Tuning a helical minibinder against a bacterial nucleotidyltransferase domain

The site on this bacterial nucleotidyltransferase domain-containing protein posed a mixed chemical problem. Phenylalanine and isoleucine side chains lay among threonines, a serine, a lysine and several carboxylates, so a binder had to cover nonpolar surface while accommodating polar groups that are costly to strip of water.

Target sequence: MDLKPEHRRIICDIFATHLPDREVRLFGSRATGTAKPNSDIDLVVMGDDPLPLTTMRILRDSFDDSDLPFQVDLVDWVETSEEFRKIIETTAIRLIPEEIRS

Starting binder, 63 residues: NPPPPDELELMLRLMMRMAAFDYLDALRRVERNGGDPDDIEDAEAYMRAFKRAYRAYRALLAQ

Every structure, gain and loss described here was a computational estimate, not a measurement. Target residues are labelled as such, and all others belong to the binder.

At the start, the binder's first helix laid Ala20 and Tyr23 against target Ile87, and Leu27 against target Thr32. From the second helix, Met47 met target Phe27, Phe50 rested on target Glu83, Phe84 and Ile87, and Lys51 paired with target Asp42 and Asp73. Each candidate was made from, and compared with, the current lead, meaning the best design so far.

The M16Y change was predicted to hurt binding severely. Met16, on the first helix, had rested against target Ser81 and Glu83, and with tyrosine no reliable bound arrangement emerged. A rigid ring may not have fitted where a flexible chain had. The starting design remained the current lead.

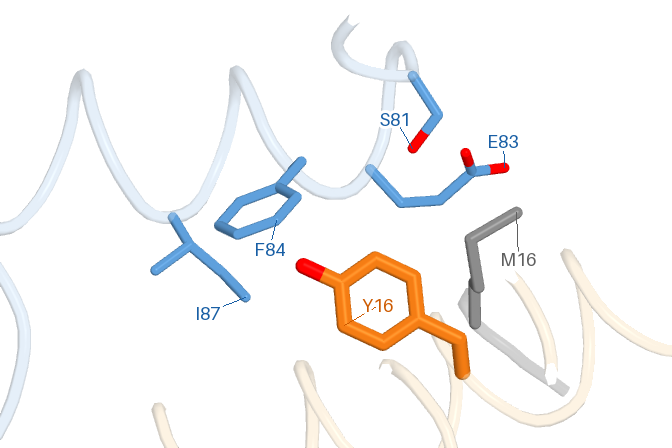
M16Y laid onto the earlier pose near target Ser81 and Glu83, with the old side chain gray, the new one orange and target residues blue. Here and below, any dashes link polar atoms that lie close in one sampled model; the discussion ignores those that don't recur across predictions.

Here R13E/R32E/Y54H was examined. Predicted binding was greatly enhanced. On the second helix, Tyr54 had hydrogen-bonded to the backbone of target Glu79 and touched target Thr80 and Phe84. His54 instead bonded to the backbone of target Ser81, fitting against that residue and target Phe84. Position 13 only grazed the target before and after, and position 32 made no lasting contact. Arg58 gained a hydrogen bond to the backbone of target Glu79, while Arg55 lost its salt bridge to target Asp73. The smaller ring plausibly suited this loop, but no change was isolated. All three were carried forward.

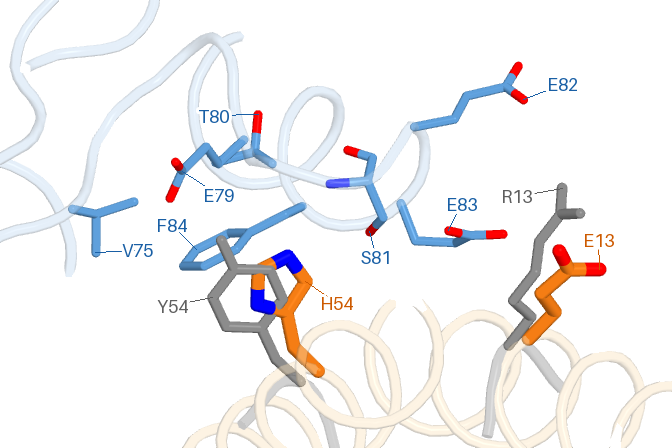
Y54H and R13E, with target Val75 and the stretch from Glu79 to Phe84.

Status of R17F/L24I/I40M: predicted affinity fell far below that of the current lead. Phe17 gave up arginine's salt bridge to target Glu83. Leu24 had leaned on target Lys86 and Thr90, whereas Ile24 scarcely reached the threonine. Met40 preserved contact with target Thr34, and Glu44 gained a hydrogen bond to target Ser39. Looser packing along the first helix may have contributed, although blame could not be apportioned. The candidate was dropped.

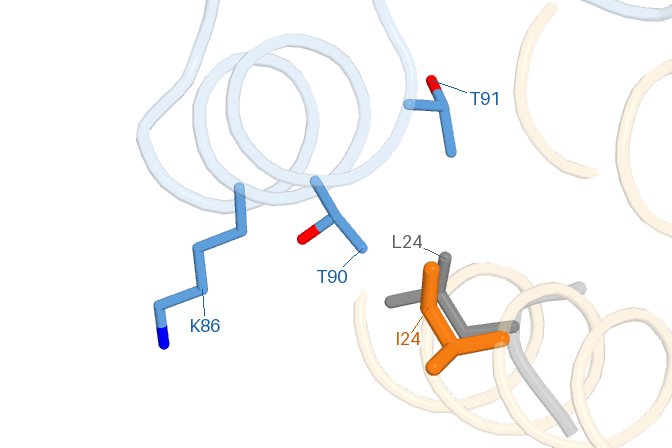
L24I beside target Lys86, Thr90 and Thr91.

The E13R/M47W/H54Y changes hurt modelled binding badly, and the binder adopted a different pose. Position 47 left target Phe27 for target Asp67, Leu68 and Pro69. Tyr54 lay on target Asp64, losing histidine's backbone bond, and Arg13 paired with target Asp61 and Asp64. Tryptophan may have been too bulky for the original pose, but it arrived with two reversions. None was kept.

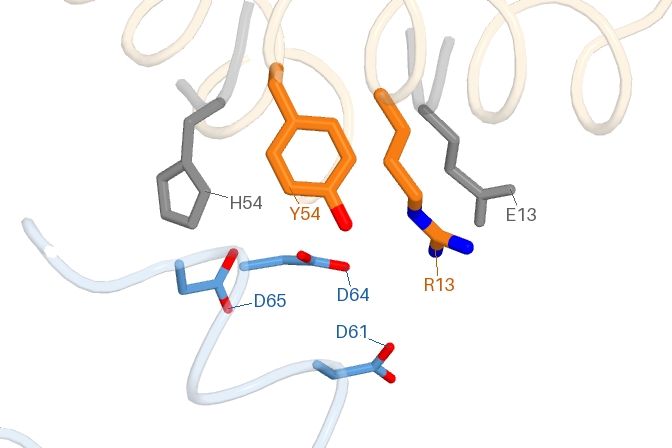
H54Y and E13R near target Asp61, Asp64 and Asp65, with the old binder laid onto the new pose.

Next L27Q was examined. Predicted binding was sharply diminished by it. Leu27 had covered target Thr32, and the glutamine variant could not be placed with confidence. Threonine offers a methyl group as well as a hydroxyl, so this contact probably favored a nonpolar partner. Leucine stayed.

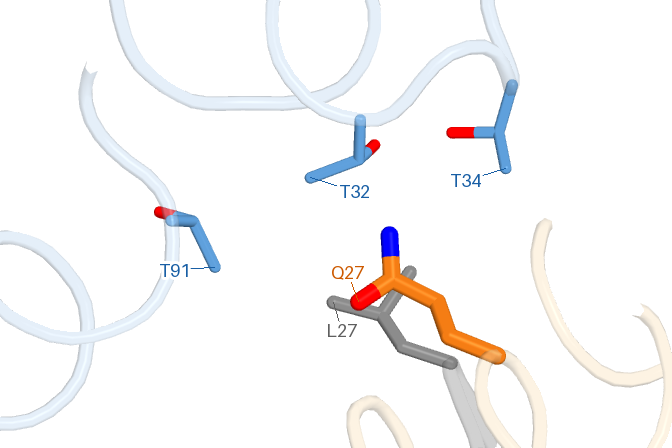
L27Q laid onto the earlier pose, with target Thr32, Thr34 and Thr91.

Status of E44M: computed affinity diminished versus the current lead. Glu44, on the second helix, had both lain against target Lys36 and formed a salt bridge with it. Methionine kept only the packing, which suggested that the charge mattered. Glutamate was retained.

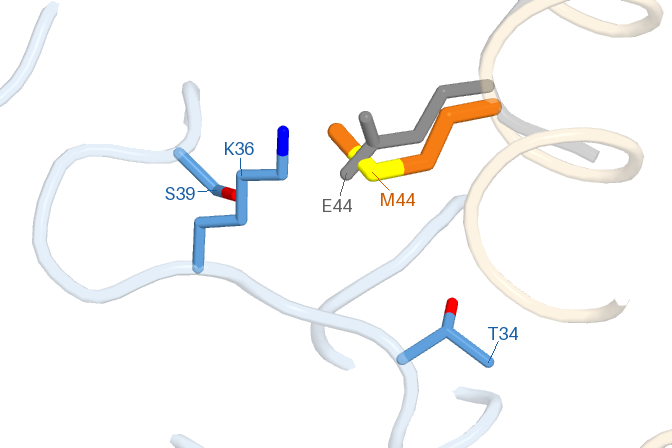
E44M beside target Thr34, Lys36 and Ser39.

The I40F change was predicted to weaken binding greatly. Phenylalanine touched target Thr34 just as isoleucine had, but Leu24 lost contact with target Lys86. The larger ring may have shifted the binder, though the contacts did not explain so large a loss. Isoleucine stayed.

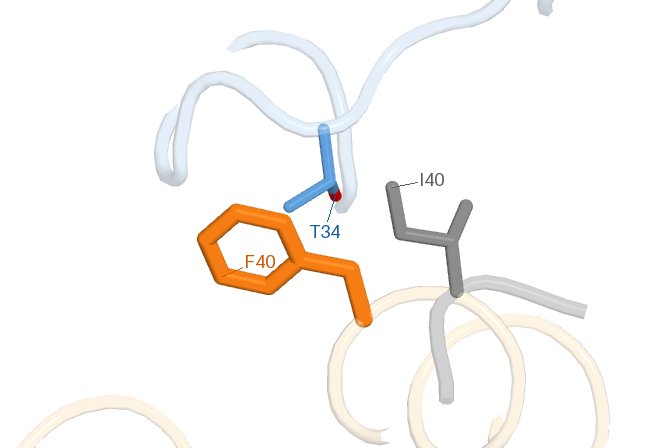
I40F beside target Thr34.

Here A20K/E44T/R58Y was examined. Modelled binding was much diminished, with no dependable complex. The candidate put a long, charged chain where Ala20 had met target Ile87, removed the acid paired with target Lys36, and replaced the arginine bonded to the backbone of target Glu79. Any of these could have been costly, and all were discarded.

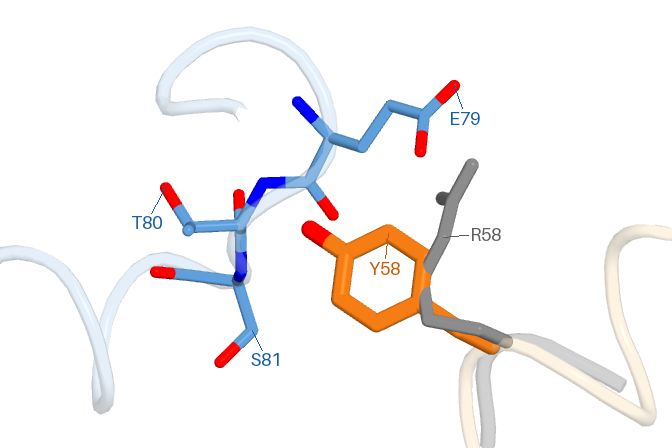
R58Y laid onto the earlier pose, with target Glu79, Thr80 and Ser81.

Status of Y23R: predicted affinity dropped steeply. Tyr23 had lain against target Ile87, and the arginine variant found no convincing position. A charged group was presumably a poor substitute for an aromatic face over this hydrocarbon side chain. Tyrosine was kept.

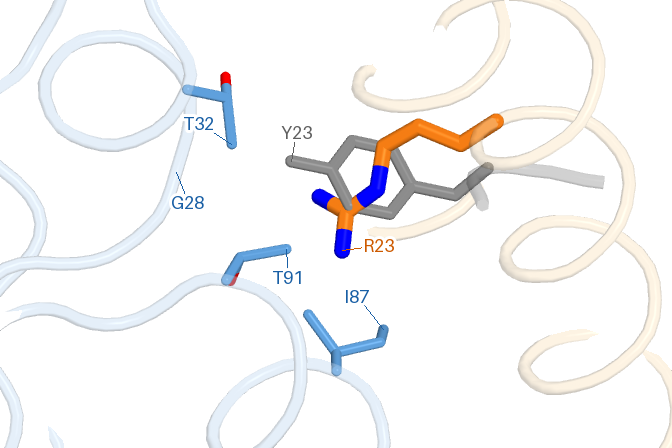
Y23R laid onto the earlier pose, with target Gly28, Thr32, Ile87 and Thr91.

The D6R/R17G/F50A changes hurt computed binding severely and left the pose uncertain. Asp6 had made no steady contact, Arg17 had paired with target Glu83, and Phe50 had spanned target Glu83, Phe84 and Ile87. Losing that broad ring was a plausible cause, but this candidate could not separate the three effects. The current lead stood.

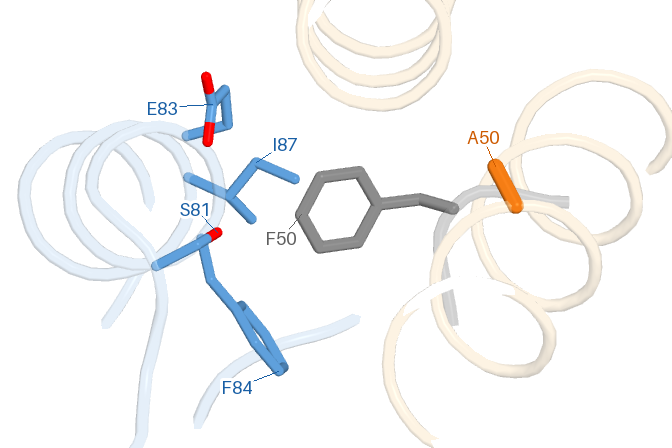
F50A laid onto the earlier pose, with target Glu83, Phe84 and Ile87.

Then E13Y was examined. Predicted binding was diminished by it. On the first helix, tyrosine only brushed target Glu83, as glutamate had, so the contacts offered no explanation. The change was not kept.

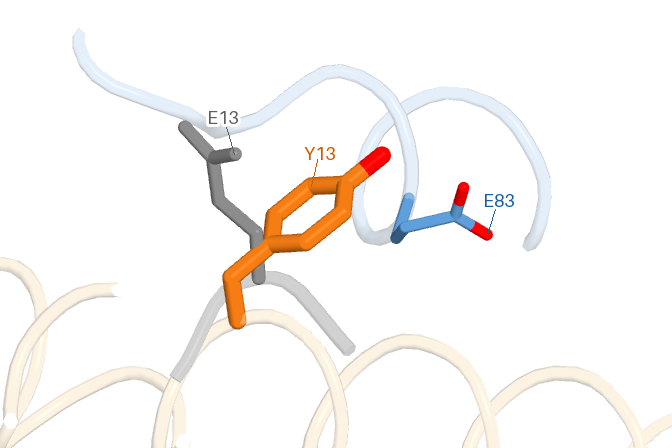
E13Y beside target Glu83.

Status of E44R: modelled affinity was greatly diminished versus the current lead. A positive charge replaced the acid paired with target Lys36, and no trustworthy pose resulted. Methionine had merely removed the attraction, whereas arginine probably added repulsion, consistent with its heavier penalty. Glu44 stayed.

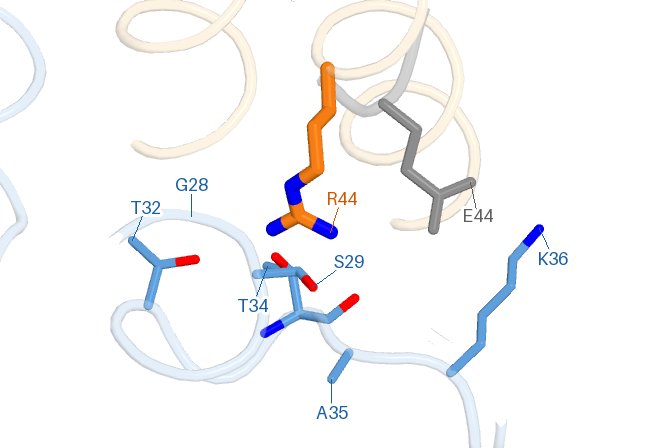
E44R laid onto the earlier pose, with target Thr34, Ala35 and Lys36.

The E13H change was predicted to help binding. Where glutamate had hardly reached target Glu83, histidine settled against it and formed a hydrogen bond. Arg17 gained a salt bridge to target Glu82, and Tyr57 came against target Ser81. Since tyrosine had also removed the negative charge without benefit, the gain seemed to depend on a hydrogen-bond donor of suitable size and geometry. This candidate became the current lead.

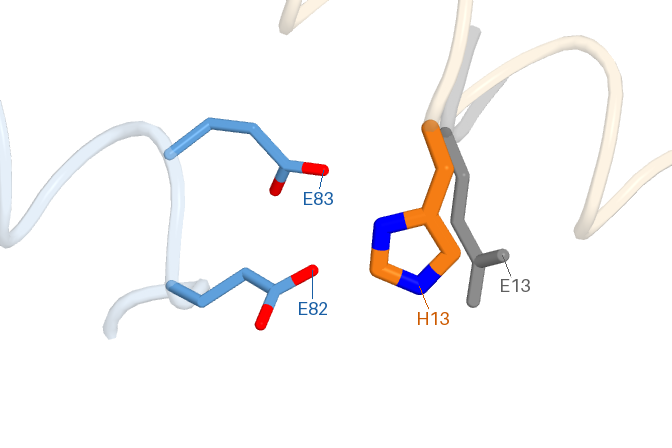
E13H beside target Glu82 and Glu83.

Here H54R was examined. Computed binding was strongly diminished, and the binder could not be reliably positioned. His54 had bonded to the backbone of target Ser81 while touching target Phe84. Arginine also donates hydrogen bonds, but its long, flexible chain probably could not reproduce the ring's fit. Histidine was retained.

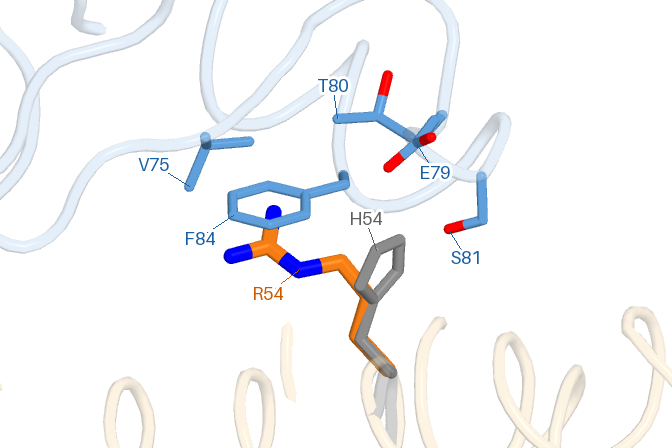
H54R laid onto the earlier pose, with target Glu79, Ser81 and Phe84.

Status of R17G: predicted affinity improved over the current lead. The salt bridge to target Glu82 disappeared, and Gly17 only skimmed target Glu83. The contacts did not explain the gain, and glycine usually destabilizes a helix. The result did suggest that D6R/R17G/F50A had suffered from its other changes. Gly17 was carried forward.

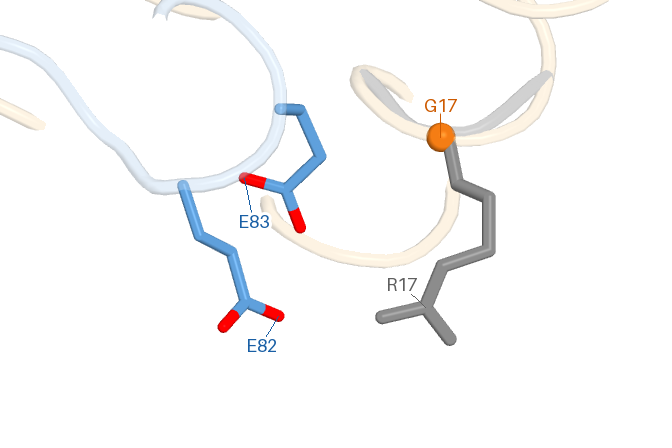
R17G beside target Glu82 and Glu83.

The A20W change hurt predicted binding badly. Ala20 had sat directly against target Ile87, and tryptophan yielded no credible complex. There was probably too little room for an indole where a methyl group had sufficed. Alanine stayed.

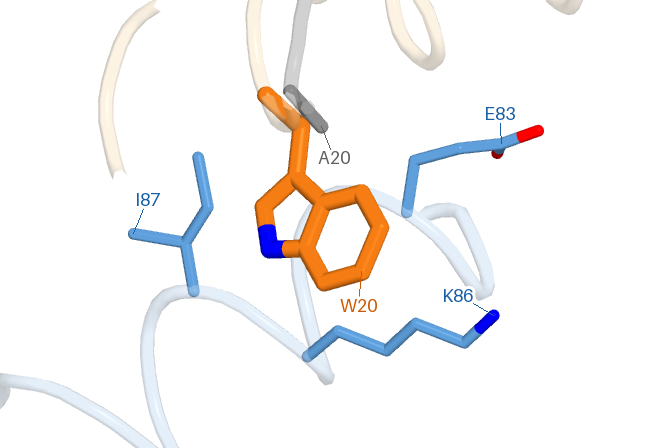
A20W laid onto the earlier pose, with target Glu83, Lys86 and Ile87.

The best design overall carried R13H/R17G/R32E/Y54H relative to the start and was predicted to bind far better, with a confidently modelled interface.

Final binder: NPPPPDELELMLHLMMGMAAFDYLDALRRVEENGGDPDDIEDAEAYMRAFKRAHRAYRALLAQ

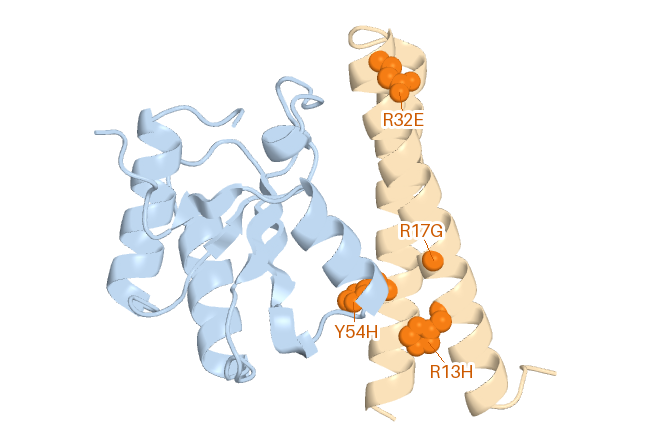
The whole final complex, with the target pale blue, the binder pale orange and side chains that differ from the start as orange spheres.

The predictions favored a closely fitted nonpolar center: small Ala20 and aromatic Tyr23 and Phe50 around target Ile87, with Met47 on target Phe27. The evidence for Phe50 and Met47 came only from contacts and combined changes. Around that center they favored flexible Met16 by target Ser81 and Glu83, and aliphatic Leu27 and Ile40 on target Thr32 and Thr34.

Among polar positions, they favored histidine at 13 for target Glu83, histidine at 54 for the backbone of target Ser81, and an acid at 44 for target Lys36. Lys51, paired with target Asp42 and Asp73, and Arg58, paired with target Glu79, completed the main charged contacts but were never tested alone. Position 17 needed no side chain. The changes to avoid were large rings at 16, 20 or 40, a polar replacement for Leu27, and arginine at 23, 44 or 54, however acidic the site looked as a whole.